Minibinder mutations against a HotDog ACOT-type domain-containing protein

Target, a HotDog ACOT-type domain-containing protein: MDAAKRAADSRVSLAIITDPGQANSFGTLHGGVMLRLADECGAVAALRHASGGRITTAAIDSMTFLGPVYVGERVELAAEITYVGRSSLEARIEIFAEPLDRAQRRMVALGYGLYVALDDEGHPRPVPPLLLETASDHRTALAAKARQAVRLARRAEAAATEESESESP

Starting binder: MEGARELTKEEFEEMKKSAKKVAEFVMKDMDGNVVESVVLYKYKGLKIALHTNNGDESYFLLKR

Structure prediction before any mutation:
Amino acid sequence: MDAAKRAADSRVSLAIITDPGQANSFGTLHGGVMLRLADECGAVAALRHASGGRITTAAIDSMTFLGPVYVGERVELAAEITYVGRSSLEARIEIFAEPLDRAQRRMVALGYGLYVALDDEGHPRPVPPLLLETASDHRTALAAKARQAVRLARRAEAAATEESESESP
Amino acid sequence: MEGARELTKEEFEEMKKSAKKVAEFVMKDMDGNVVESVVLYKYKGLKIALHTNNGDESYFLLKR
């Protein structure tokens, strides 16, 4: 029914120039702005893989901020699908910054977004499988599966903690 | 939680003999079908996990 798709077929790149309204008083870009842009970039990659429709963000996790972004710098985000379940998708999101007056691009953040594809009634719907062709594709998929297991284990622990606390005599 | 190491089914089942289920998370669609799940066990101060996705099982030793 739905043919497998390559990660490259849905890869997304976005670029902006930062402005003062996006910065703190020290002239660096707010981390919240980077998270919002990352979520948007990952969601577009997920939409491309799912062939449109509705996507909802289930989590933005594992975001590592590697350095500041200064006002006036070019910011580029790149997202690529790294895992596909039945209805869920993980996108790896990389963020780079570059001064406009120098070709000195550097990575400033790396993270992952988890998305769920929905039908018109808001229920999870199936998405096309991810096509794995190279040894690199298989290594990426294995790492992504491990991240998903950790992600769900964390949720399981949170639920168990709530249950334990509410059942204490 | 820093990461995970994949276990074989045999390694997981052997560890599970001395482990205690401590948590689970189950994702279902609106019809009640399980889409994805994790069952978490505590084994000698470590955590091991059974991950099920679309019927496929994978087994992990979770670090930290």
């Amino acid at each position: 029914m739905d043919a497998a798709k390559r990660a490259a077929d849905s890869r997304v790149s976005l670029a902006i120039i930062t402005d003062p309204g996006q910065a703190n008083s020290f002239g660096t870009l707010h981390g919240g702005v980077m998270l919002r842009l990352a979520d948007e970039c990952g969601a577009v990659a997920a939409l491309r893989h799912a062939s449109g429709g509705r996507i909802t963000t289930a989590a933005i996790d594992s975001m590592t901020f590697l350095g500041p972004v200064y006002v006036g710098e070019r910011v580029e985000l790149a997202a690529e699908i790294t895992y596909v379940g039945r209805s869920s998708l993980e996108a790896r999101i990389e963020i780079f910054a570059e001064p406009l007056d120098r070709a000195q691009r550097r990575m400033v953040a790396l993270g992952y977004g988890l998305y769920v594809a929905l039908d018109d009634e808001g229920h999870p719907r199936p998405v096309p499988p991810l096509l794995l062709e190279t040894a690199s594709d298989h290594r990426t998929a294995l790492a992504a599966k491990a991240r998903q297991a950790v992600r769900l284990a964390r949720r399981a622990e949170a639920a168990a903690t709530e249950e334990s606390e509410s059942e204490s005599p | 939680m820093e990461g995970a190491r994949e276990l074989t089914k045999e390694e997981f089942e052997e560890m599970k003999k001395s482990a205690k289920k401590v948590a689970e998370f189950v994702m279902k669609d609106m019809d009640g079908n399980v889409v994805e799940s994790v069952v978490l066990y505590k084994y000698k101060g470590l955590k091991i996990a059974l991950h099920t996705n679309n019927g496929d099982e994978s087994y992990f030793l979770l670090k930290r």

All structures and outcomes here were computed by structure prediction, and none was measured in an experiment.

1. G3→L/M27→I was a predicted gain for binding over the starting design and became the running best. On the binder's first strand, G3 had grazed target V150, and L3 brushed R147 as well. On its second strand, I27 just reached target L152, where methionine had made no lasting contact. Extra nonpolar contact may have helped, but neither mutation was tested alone.

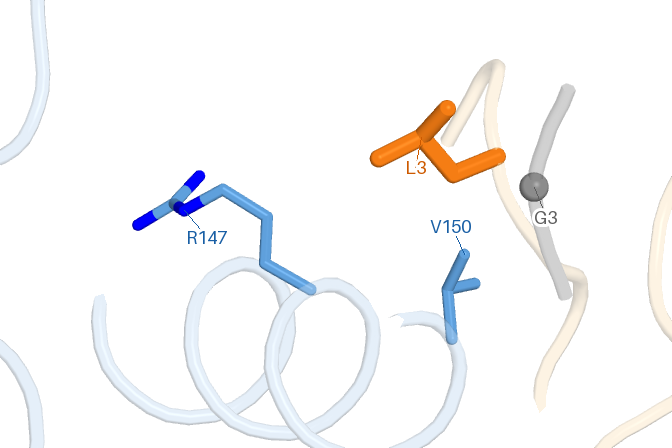
G3→L beside target R147 and V150, with the old side chain gray, the new one orange and target residues blue. In every panel, a dashed line is a polar contact in that particular model; the text follows the consensus of the predictions, so the two can differ.

2. Once M1→F/H51→V was made, the binder was predicted to grip the target far more loosely than the running best. Binder M1 had rested on target A143 and A146, and H51, on the fourth strand, against target Y83 and A149. The variant could not be placed reliably. Valine may have been too short to replace the ring, though F1 could share the blame.

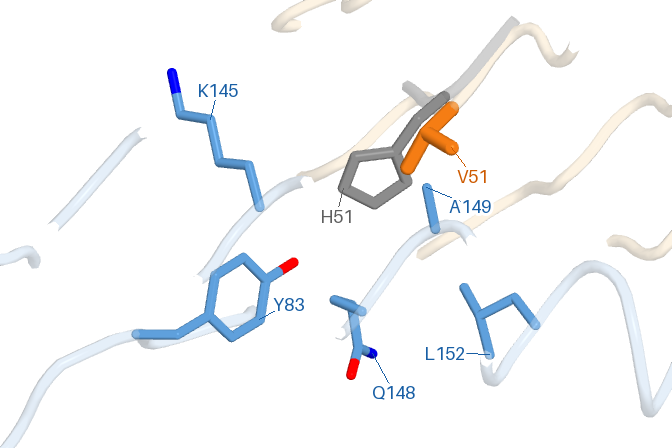
H51→V overlaid on the earlier pose, near target Y83, K145 and A149.

3. Introducing M1→V/F25→D gave a decline in predicted binding. Binder F25, on the second strand, had lain against target L152, R155 and A156. The binder now sat differently, with D25 forming a salt bridge to target R154 and a hydrogen bond to target S62, while V1 lost methionine's contacts. A small charged group probably suited the ring's old site poorly.

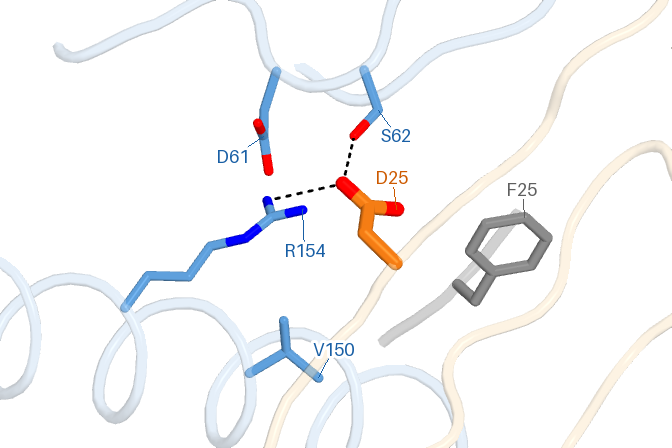
F25→D in the new pose, with target D61, S62, V150 and R154.

4. Against the running best, A23→M/D29→Y likely lost on binding, by a wide predicted margin. Binder A23 had touched target A156 from the second strand, and loop residue D29 had leaned on target R86. Both replacements were bulkier and may have crowded those sites, but no dependable pose emerged to show it.

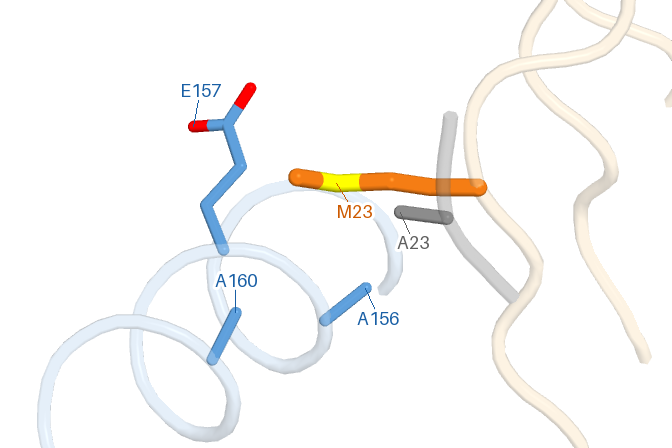
A23→M with target A156, E157 and A160.

5. D29→E/V35→Q/V38→I/L40→K, compared with the running best, produced much looser predicted binding. Binder D29 and V35 had met target R86, V38 had covered target L152 and A153, and L40 had touched target E157. Three of the mutations fell on the third strand, two of them making it more polar. With the variant's placement uncertain, no single cause could be identified.

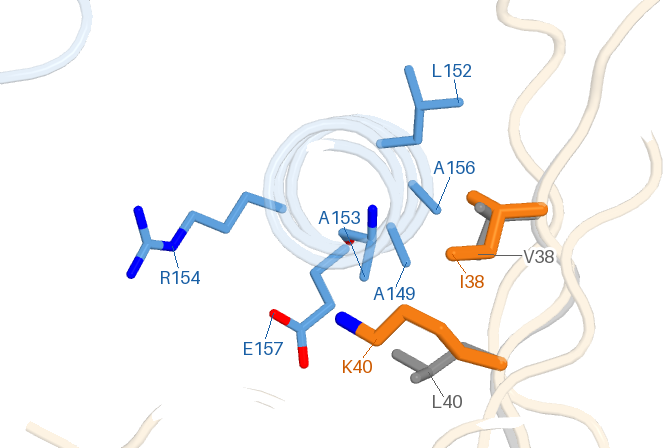
V38→I/L40→K overlaid on the earlier pose, near target L152, A153 and E157.

6. L3→F/I27→D/K47→Y/H51→F was a computed gain for binding, and all four mutations were carried forward. Binder F51 kept histidine's contacts with target Y83 and A149 and added K145 and Q148, whose aliphatic stretches can suit a nonpolar ring. D27 formed a salt bridge with target R86, Y47 replaced a salt bridge to target E157 with a hydrogen bond, and F3 only skimmed target V150. Binder E36 and N53 settled against target Y83, while binder F25, V38 and L40 each gave up some packing. F51 and D27 were plausible contributors, though neither was isolated.

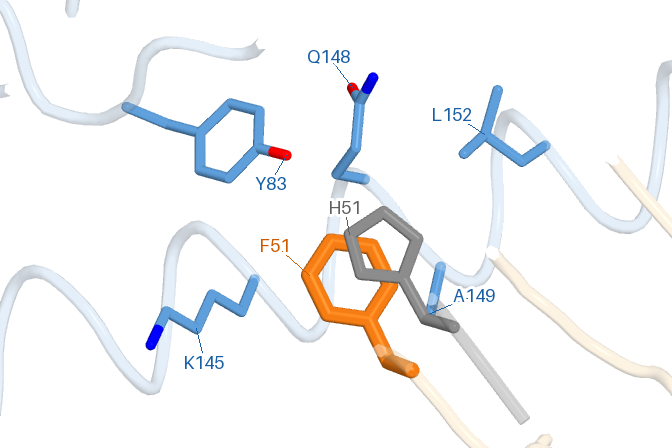
H51→F among target Y83, K145, Q148, A149 and L152.

7. With F60→L in place, the binder was expected to hold the target more loosely than the running best. On the binder's fifth strand, F60 had spanned L142, K145, A146 and A149 of the target helix. Leucine missed A149 and, among other shifts, binder E36 lost its hydrogen bond to target Q148. The ring's reach seemed to matter beyond hydrophobicity alone.

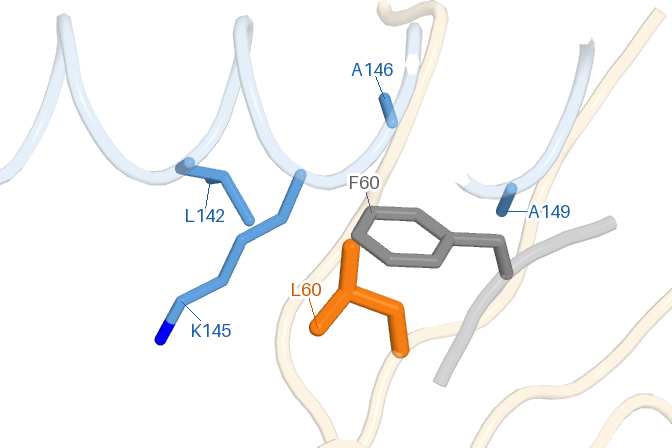
F60→L with target L142, K145, A146 and A149.

8. Introducing M1→Y/V34→L brought an improvement in predicted binding and a new running best. Binder M1 had by then no stable contact, whereas Y1 lay against target A153, R154 and E157, with a backbone hydrogen bond to R154 and another hydrogen bond to E157. Binder Y47 lost its own bond to E157. Loop position 34 had no consistent target partner either way, so tyrosine was the likelier contributor.

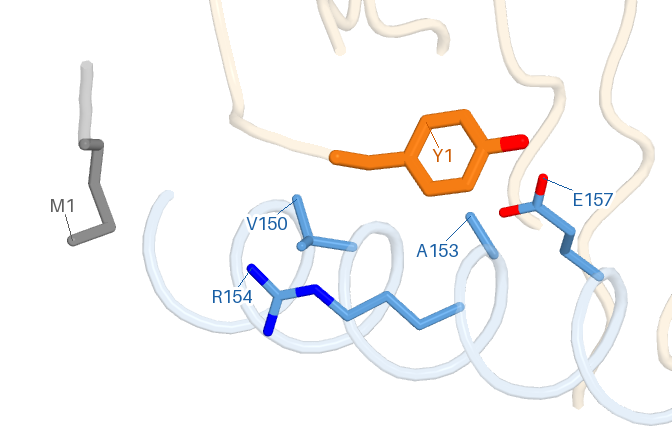
M1→Y in the new pose, with target V150, A153, R154 and E157.

9. Against the running best, F25→L likely lost on binding as modelled. Binder L25 kept the contacts with target L152 and R155 and even added A156, so local packing did not explain the result. Elsewhere, binder D27 lost its salt bridge to target R86, and binder N53 its hydrogen bond to the backbone of target V84. The ring may have helped position those polar contacts.

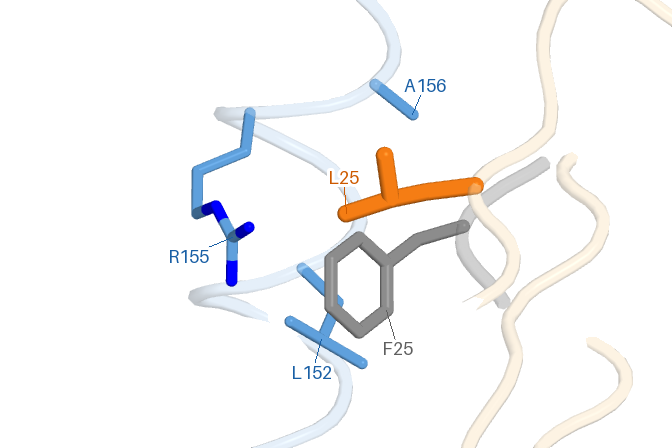
F25→L with target L152, R155 and A156.

10. Y1→M/A23→Y, set against the running best, produced far looser computed binding. Binder M1 retained none of tyrosine's packing or hydrogen bonds. Y23 reached only target A156, as alanine had, and binder F25 slipped off target R155. The added bulk at position 23 apparently offered nothing to offset these losses.

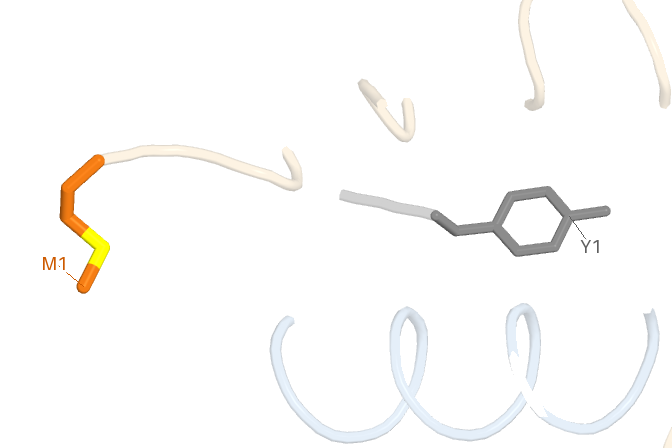
Y1→M in the new pose, with no target residue near enough to draw.

11. Y1→M/L46→E was a predicted loss for binding. The binder's first residue again let go of target A153, R154 and E157, while position 46, on the fourth strand, made no lasting contact before or after. Binder Y47 regained target E157, but F3 left target A146 and F25 left target R155. This again suggested that Y1 mattered, although an effect of the new charge could not be excluded.

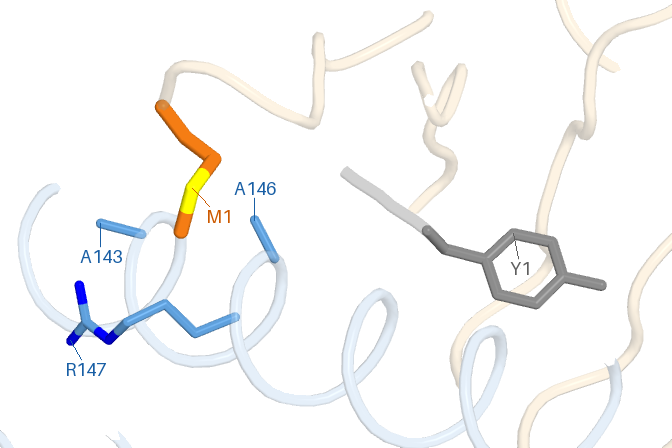
Y1→M in the new pose, with target A143, A146 and R147.

12. Once Y1→M/F3→G/F51→Y/T52→S was made, the modelled grip was far looser than that of the running best. Binder M1 stayed on target A153 and R154 but missed E157, and G3 lost the packing against target A146. Y51 hydrogen-bonded to target Y83 instead of packing against it, and binder N53 lost its packing there too. Position 52 stayed out of steady contact. Reduced packing at several sites was a plausible cause.

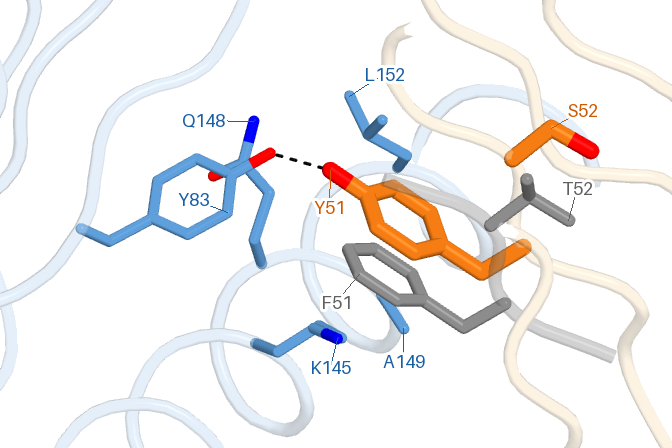
F51→Y/T52→S near target Y83, K145, Q148 and A149.

13. Introducing F3→L/F25→E led to a steep decline in predicted binding. Binder L3 still met target A146, and E25 stayed on target L152 while forming a salt bridge with R155, so the contacts did not readily explain the drop. Placing a carboxylate against a leucine may have cost more than the bridge returned, or the smaller side chain at position 3 may have contributed.

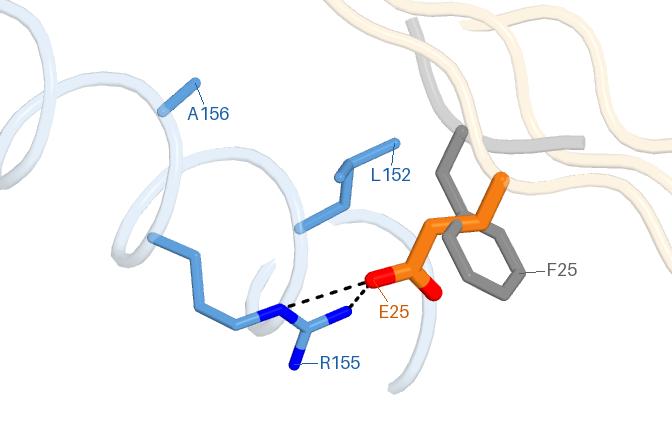
F25→E with target L152, R155 and A156.

14. Against the running best, L62→I likely lost on binding, and heavily so in the prediction. On the binder's fifth strand, L62 had lightly touched target V150 and A153. I62 pressed more closely on V150 and binder A4 gained target A146, but Y1 lost target A153 and F3 lost target A146. Isoleucine's branch near the backbone may have displaced the binder's N-terminal segment.

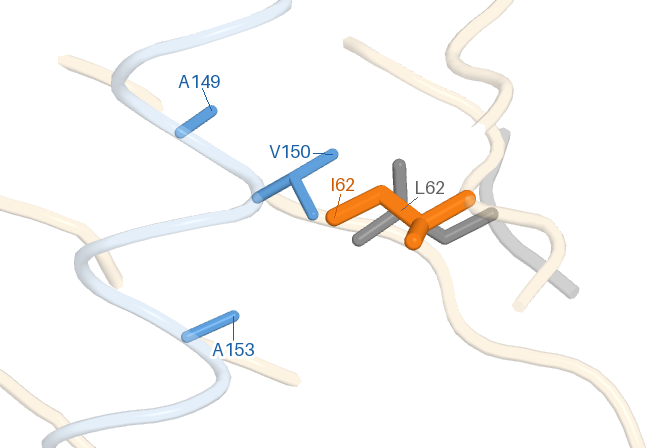
L62→I with target A149, V150 and A153.

15. V38→M, compared with the running best, produced tighter predicted binding and was kept. From the binder's third strand, valine had reached only target L152, whereas methionine covered A149, L152 and A153. Its long, flexible side chain probably filled the space over the two small alanines. The gain came even though binder Y1 lost its hydrogen bond to target E157, A23 left target A156 and F25 left target R155.

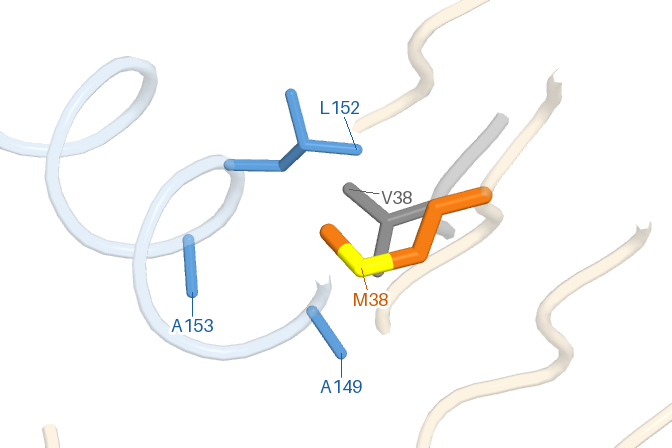
V38→M with target A149, L152 and A153.

16. Y1→M/D27→M/M38→V/F51→Y was a large predicted loss for binding, and the variant had no trustworthy pose. The mutations removed the binder's charge facing target R86 and replaced Y1, M38 and F51, which had lined the target helix from K145 to E157. Their separate costs could not be resolved.

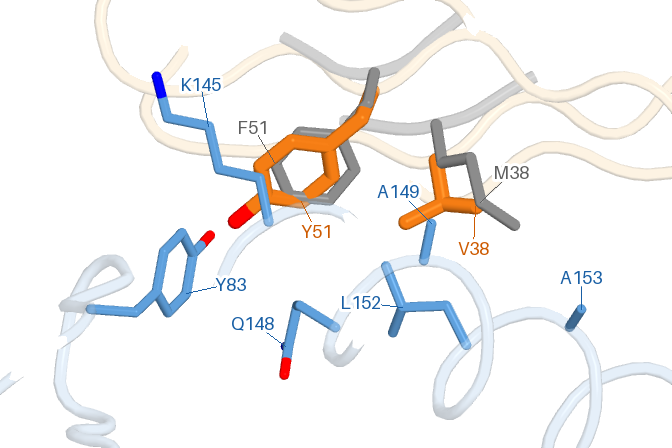
M38→V/F51→Y overlaid on the earlier pose, near target Y83, A149, L152 and A153.

The overall best design came from trial 15: YEFARELTKEEFEEMKKSAKKVAEFVDKDMDGNLVESMVLYKYKGLYIALFTNNGDESYFLLKR

It carried M1→Y/G3→F/M27→D/V34→L/V38→M/K47→Y/H51→F, had a confidently modelled interface and was predicted to bind far better than the starting design.

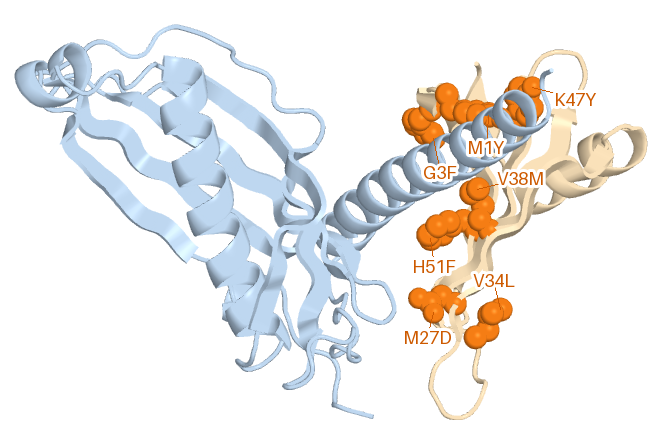
The final complex, with the target pale blue, the binder pale orange and side chains that differ from the start as orange spheres.

Overall, the predictions favored large nonpolar and aromatic side chains along the target helix from L142 to E157. Single mutations gave the clearest evidence, supporting phenylalanine over leucine at binder positions 25 and 60, methionine over valine at 38, and leucine over isoleucine at 62. Combined mutations suggested binder Y1 beside target A153, R154 and E157, F51 between target Y83 and the helix, and an acidic D27 facing target R86. Binder E36 supplied hydrogen bonds to target Y83 and Q148, and N53 to the backbone of target V84, though neither was varied.

The predictions disfavored trading the rings at binder positions 25 and 60 for leucine, and placing isoleucine at 62. Less certainly, since other mutations came with them, they also disfavored an acid at 25, bulk at 23, valine or tyrosine at 51, and a return to methionine at 1.